User: The target is a DUF2188 domain-containing protein from Streptosporangiales: MGDFDTLKAAIEEEFPGWKVWRSDAGRWYATRSGDLTDAQLQAGCATTVAADDSAGLRALLAEQTRQGREEG

The starting binder is an antibody Fv: VH: EVQLVQSGAEVKKPGASVKVSCKASGYTFSDGAIHWVRQAPGQGLEWIGGINLQIDETKYRRKFQGRVTMTADTSTSTVYMELSSLRSEDTAVYYCTRLYFDYDGNAFDYWGQGTLVTVSS VL: DVQVTQSPSSLSASVGDRVTITCRSSQSLVVYYLFNALSWYLHKPGKAPQLLIYGISNRASGVPDRFSGSGSGTDFTLTISSLQPEDFATYYCLQTLHEPFTFGQGTKVEIK

In silico complex, binder last:
């Protein structure tokens, strides 16, 4: 059991629809469930985002949520 | 020494299904992602879909949605791709490949040897 | 969907020539919080595709230094500085930023 599992659970609870994972190289990733709509794609939303730590990942997910809400 | 070894060639009639296996070794299978790419005769490479085993997420190209299923068996480190309702235009070489995420980007770094699926009446 | 378009579709060249292949995406592949998701592959008949370049400009393990990648945004280039006999093949770019992942249509490099 590690801090990754605890942080993963917290982030996934804060950002429903995203699943958190890590690569062999140790970067943090989050992948969106489902496909992006064309509107989301044009607004700069992403299926997968990457960061060097959990705080960076949380910031990217907050930006992804903001971008999605702004698209009409 | 990552290796992806696929099952052998298949000949099918239109309307049938095919299930191609891809056995992985040389890395932690449950932490990886396996994707499928095909090439029909005289055509380029076409992405079909993939499965990310870390998050149990499967994504398919829209044109295959409803006809393709990708599954994994962690006990044998094997991914399967099943394509149903086969048509002659599904004749292709099917490759499994690993999507690897390096610090600077992602790519398909290792490929299976390919499985020829021929659909003929 | 993000489309990628290669140019040229084919070319003829001699051993020793400098070869340049371009790939253009319909949408930027470099965004503030994403990773570089443009890669190049070599494909010969009867063989599996082989990764050459990932992350726009990084050579995969074992790939000779005559292969280089460059570009940003929507415009990307694969360069072979001095073509060798084993380089006659079809080359593909691939974007892996947004599903569906999409290959360029391919560039066949043939011996002159």

Where does it sit?

Advisor: It covers the target's strands around W21, Y29, T31 and T48 to A50, plus neighbouring loops and helices. Binder residues carry H: or L: for the heavy or light chain, target residues have no prefix, and numbering is sequential along each chain. All structures here are computed models, and the binding outcomes are predictions drawn from them.

User: Is complex formation favoured or disfavoured by L:F35I?

Advisor: Neither; predicted binding is about the same. In CDR-L1, isoleucine rests against T48 and A50 just as phenylalanine does, suggesting that the aromatic ring is dispensable. The starting design stays.

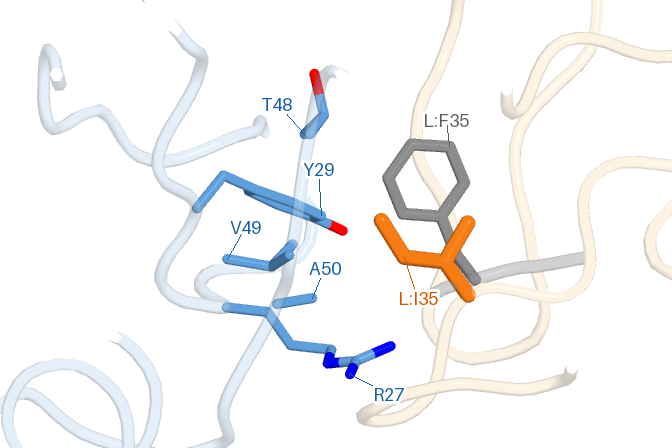
L:F35I beside T48 and A50, with the old side chain gray, the new one orange and target residues blue. In every panel, a dashed line is a polar contact in that particular model; the discussion ignores those that don't recur across predictions.

User: Could H:I55T boost binding?

Advisor: No, it is predicted to reduce it. H:I55 in CDR-H2 lies against K19, W21 and T31, whereas the threonine candidate has no reliable placement. A smaller, polar side chain probably covers that strand surface poorly.

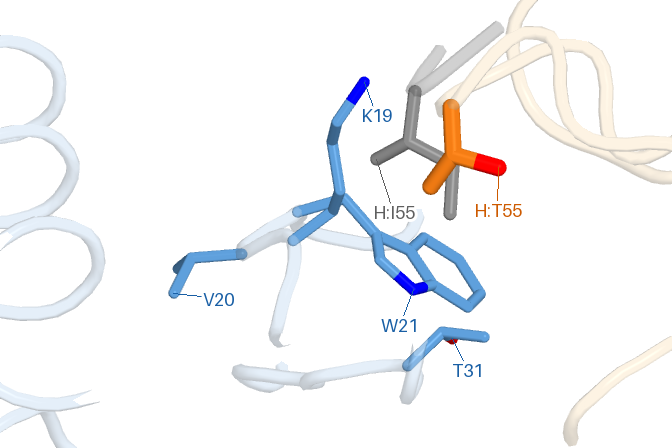
H:I55T near K19, W21 and T31.

User: Does L:E99Q cost us anything?

Advisor: No, modelled binding holds. Glutamate in CDR-L3 only grazes T47, while neutral glutamine sits against it. H:Y103 gains contact with A25 and L:Q27 loses its packing against L41, so the changes may cancel. The mutation is not kept.

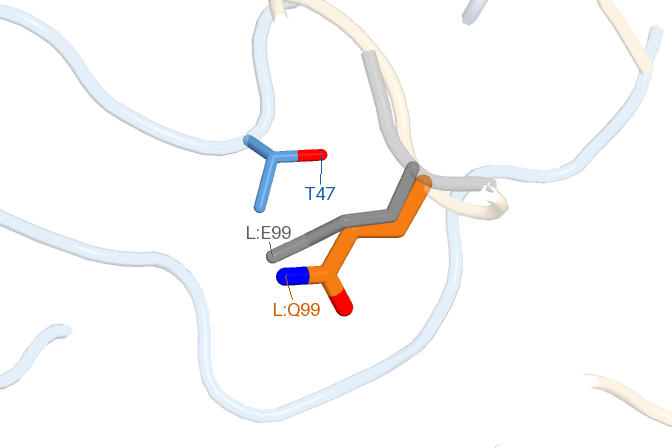
L:E99Q next to T47.

User: Would a candidate with L:F35P and L:H98Q outcompete the starting design?

Advisor: Yes, it is predicted to, and it becomes the best design so far. Proline trades the ring's packing against T48 and A50 for light contact with R27 and A50. Glutamine trades histidine's packing against L41 and A46 for light contact with L36, L41, C45 and T47. L:Q27 stops packing against L41, but L:L34 gains T48. Proline may help shape CDR-L1, though neither mutation can be credited alone.

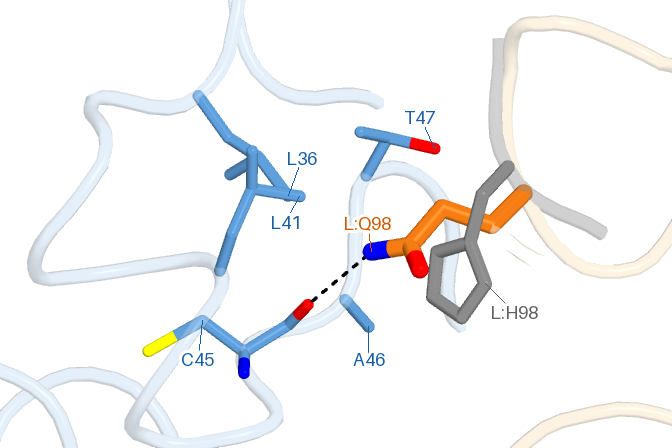
L:H98Q among L36, L41, C45, A46 and T47.

User: With both carried forward, do H:I55W and L:Y33L favour the complex?

Advisor: No, they disfavour it in the prediction. Tryptophan still meets K19, W21 and T31 but lacks the backbone hydrogen bond that H:I55 now makes to K19. Leucine keeps L60, losing the tyrosine's contacts with A46 and V49 and its backbone pairing with A50.

The binder shifts: H:F101 gains T48 and L:Q98 gains L41, while H:Q54 loses its bond to R22, H:E57 its salt bridge with K19, and L:Y32 its contact with L60. Either mutation could be responsible.

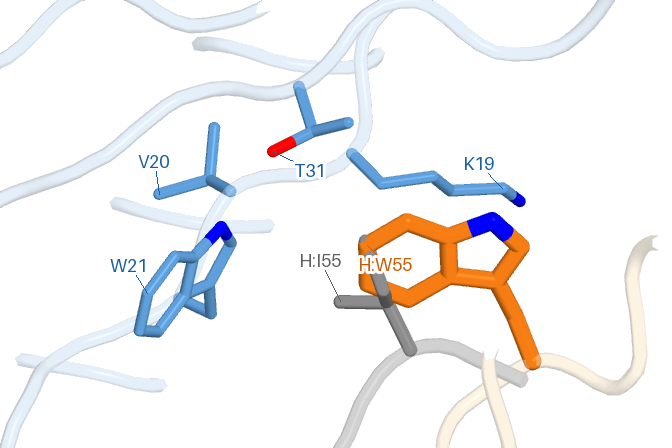
H:I55W beside K19, W21 and T31.

User: Could H:K59Y strengthen binding?

Advisor: No, binding is expected to weaken. This CDR-H2 lysine donates hydrogen bonds to the backbone of R32 and G34, while tyrosine leans on T31 instead. A flexible amine seems to suit those carbonyls better than a ring does.

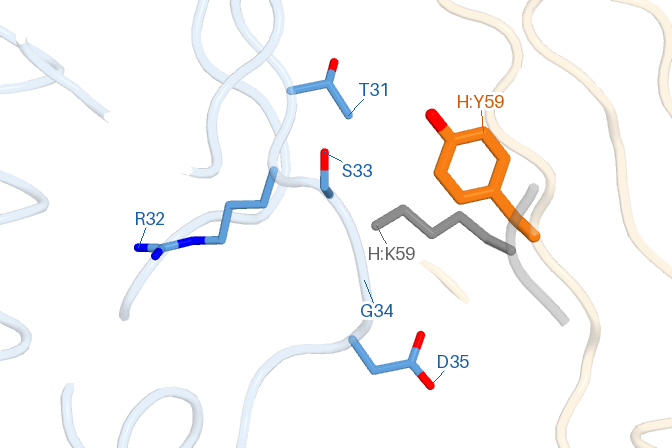
H:K59Y near T31, R32 and G34.

User: Is there a price for H:F101Y?

Advisor: No, predicted binding stays level. Either ring in CDR-H3 nestles against W21 and Y29, and the added hydroxyl appears to offer little. Phenylalanine stays.

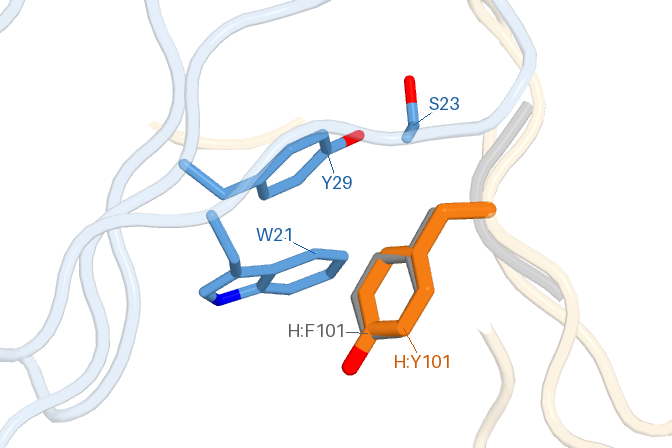
H:F101Y with W21, S23 and Y29.

User: Would H:I55V with H:K59G outcompete the best design so far?

Advisor: No, it is predicted to lose by a wide margin, with no dependable bound arrangement. Valine shortens the side chain covering K19, W21 and T31, and glycine removes the amine that reaches R32 and G34. Weakening two CDR-H2 contacts together may be too much.

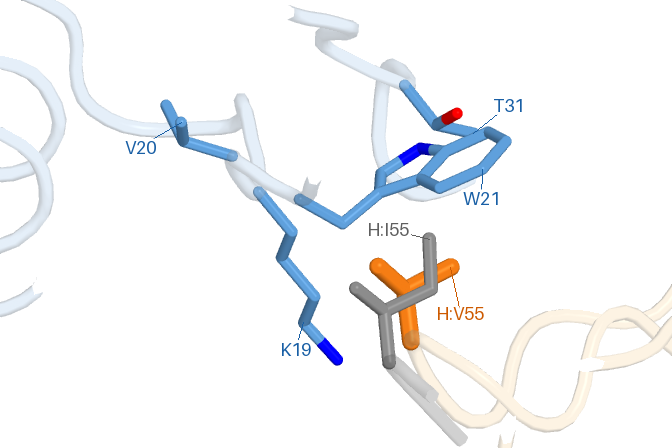
H:I55V near K19, W21 and T31.

User: Is complex formation helped or hindered by H:N52G with L:Y33R?

Advisor: Strongly hindered, according to the prediction, and the binder's position becomes uncertain. H:N52 only brushes W21, though glycine could loosen its loop. Arginine puts a charge where L:Y33 meets the nonpolar A46, V49 and L60. That looks unfavourable, but the two effects cannot be separated.

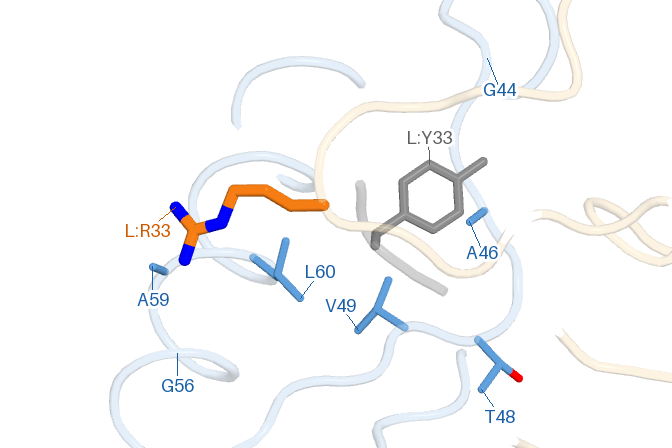
L:Y33R near A46, V49 and L60.

User: Could H:I55P with H:Y100H raise affinity?

Advisor: No, predicted affinity falls sharply, and no convincing complex emerges. Proline restricts the backbone and has no amide hydrogen, which could upset both the bond to K19 and the packing around W21. H:Y100 only skims D24, but its replacement may contribute too.

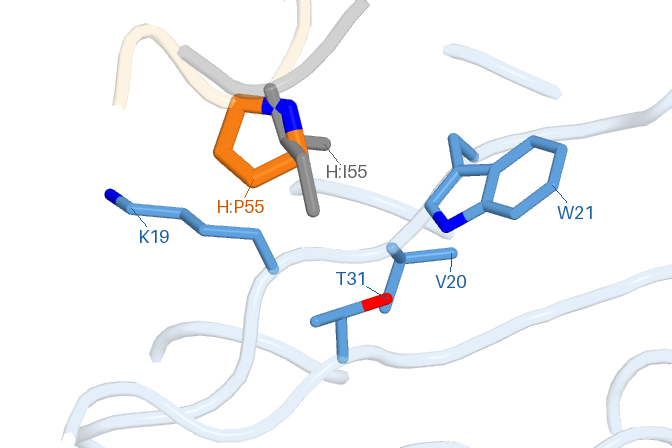
H:I55P beside K19, V20, W21 and T31.

User: Do H:L99R and H:A107Y cost any binding?

Advisor: No, computed binding is about unchanged. Neither original CDR-H3 residue has a lasting contact with the target; arginine just reaches W21, and tyrosine stays clear. H:F101 gains T48, and H:D102 gains packing and a hydrogen bond with S23, yet these bring no evident benefit. Neither mutation is kept.

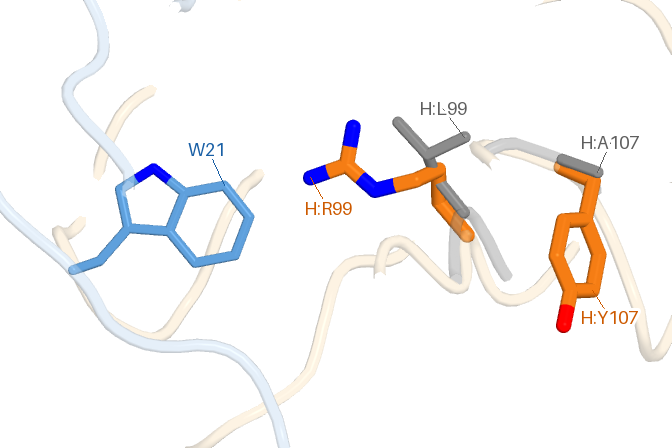
H:L99R and H:A107Y, shown with W21.

User: Would H:I55N with L:Q98H beat the best design so far?

Advisor: No, it is expected to fall far behind, and its placement is unreliable. Asparagine brings a polar amide to the patch around W21, while histidine replaces a glutamine lightly touching L41 and its surroundings. The starting design accommodates that histidine, so I suspect asparagine, although the reversion may also undo part of the earlier gain.

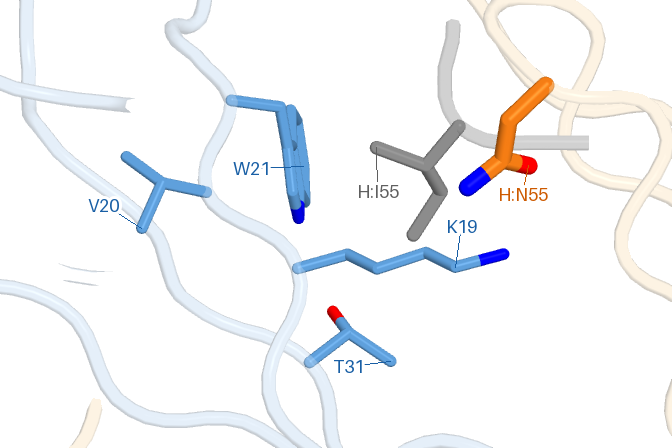
H:I55N near K19, W21 and T31, with the variant laid onto the earlier design's pose.

User: Does L:L34V favour or disfavour the complex?

Advisor: Neither, in the prediction. Leucine lies against Y29, T48 and V49, whereas the shorter valine only grazes A46, T48 and V49. New packing may compensate: H:K59 with G34, H:F101 with T48 and L:P35 with A50. Leucine remains.

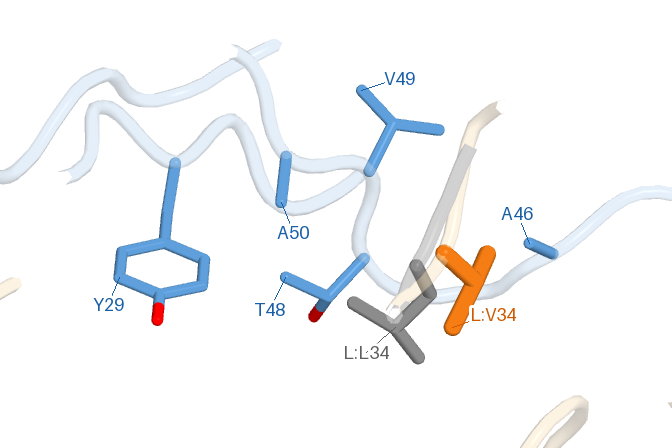
L:L34V among Y29, A46, T48 and V49.

User: Could H:A33Q boost binding?

Advisor: Yes, it is predicted to, and this candidate becomes the best design so far. Alanine in CDR-H1 makes no persistent contact, while the longer glutamine just reaches W21. L:L34 meanwhile loses V49, so the contacts do little to explain the gain.

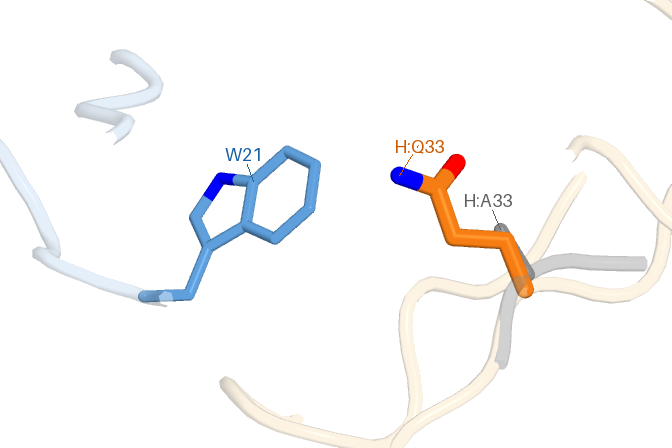
H:A33Q next to W21.

User: Do we give anything up with H:Q33H and L:Y32K?

Advisor: Yes, a great deal of predicted binding. Histidine sits more fully against W21, but lysine loses the tyrosine's contact with L60 on a target helix. Three hydrogen bonds also disappear: H:I55 to K19, H:K59 to R32 and L:Q98 to C45. A charge probably suits nonpolar L60 poorly, though histidine could also disturb the fit.

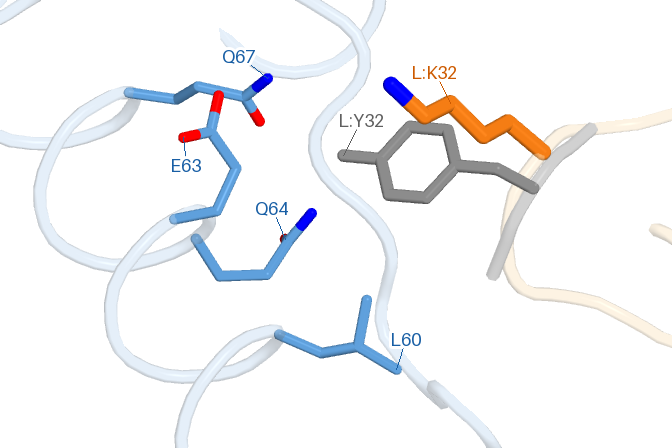
L:Y32K near L60, E63 and Q64.

User: Would H:K59T with H:F101S outcompete the best design so far?

Advisor: No, its modelled binding is far weaker. Threonine loses the bonds to R32 and G34, probably for lack of reach. Serine replaces the ring's packing against W21 and Y29 with glancing contacts there and along S23 to A25. L:L34 regains V49, but hydrogen bonds from H:E57 to G34, L:Q98 to C45 and L:E99 to T47 vanish. Both mutations plausibly contribute.

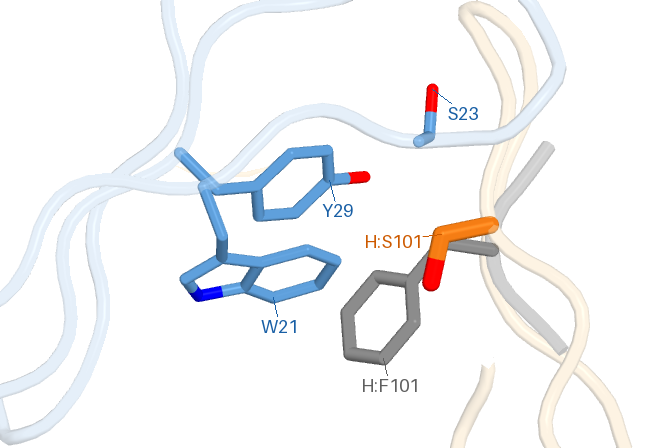
H:F101S with W21, S23 and Y29.

User: Is complex formation favoured or disfavoured by H:E57L with L:N36D?

Advisor: Favoured, by prediction, and both are kept. Glutamate forms a salt bridge with K19, touches S33 and bonds to the G34 backbone; leucine instead lies against T31 and S33. Neither residue at L:36 holds a target contact. L:L34 regains V49, while H:I55 loses T31 and L:Q98 its bond to C45. Nonpolar packing may be worth more than a salt bridge that competes with water, but an indirect effect of L:N36D is also possible.

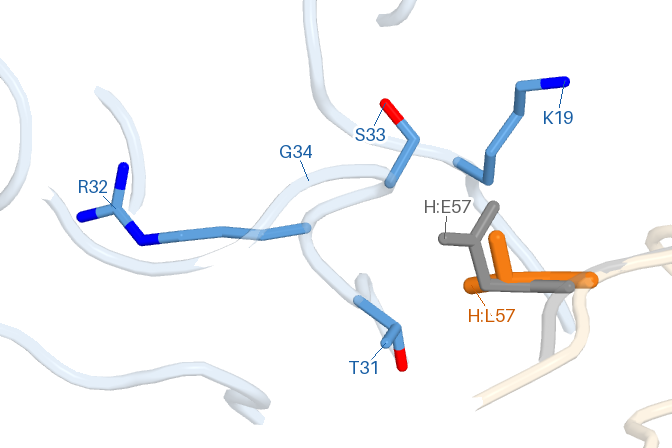
H:E57L beside K19, T31, S33 and G34.

User: Which design is best overall?

Advisor: The one carrying H:A33Q, H:E57L, L:F35P, L:N36D and L:H98Q. It is predicted to bind far better than the start, with a confidently modelled interface.

Its sequence is: VH: EVQLVQSGAEVKKPGASVKVSCKASGYTFSDGQIHWVRQAPGQGLEWIGGINLQIDLTKYRRKFQGRVTMTADTSTSTVYMELSSLRSEDTAVYYCTRLYFDYDGNAFDYWGQGTLVTVSS VL: DVQVTQSPSSLSASVGDRVTITCRSSQSLVVYYLPDALSWYLHKPGKAPQLLIYGISNRASGVPDRFSGSGSGTDFTLTISSLQPEDFATYYCLQTLQEPFTFGQGTKVEIK

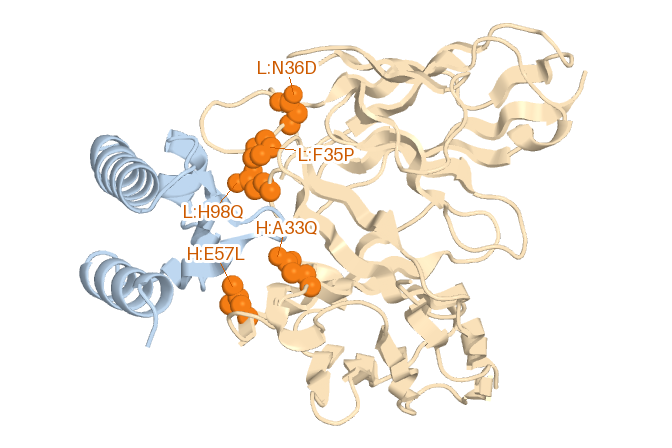
The whole final complex, with the target pale blue, the binder pale orange and side chains that differ from the start as orange spheres.

User: What does this target want from a binder?

Advisor: The predictions favour nonpolar cover over its strands, edged with hydrogen bonds. On the heavy chain, that means isoleucine at H:55 against K19 and W21, phenylalanine or tyrosine at H:101 against W21 and Y29, and lysine at H:59 for the R32 and G34 backbone. H:Q54 bonds to R22 and H:Y103 to D52, though neither is varied. Glutamine is preferred to alanine at H:33, and leucine at H:57 is favoured together with L:D36.

On the light chain, L:Y32, L:Y33 and L:L34 cover the surface from T48 and V49 to L60, with L:Y33 pairing with the A50 backbone. L:34 tolerates valine, L:35 needs no aromatic ring, and L:P35 with L:Q98 is favoured as a pair.

The predictions argue most directly against threonine at H:55 and tyrosine at H:59. Paired mutations also suggest avoiding other replacements at H:55, short side chains at H:59 or H:101, and loss of the tyrosines at L:32 and L:33, especially to positively charged residues.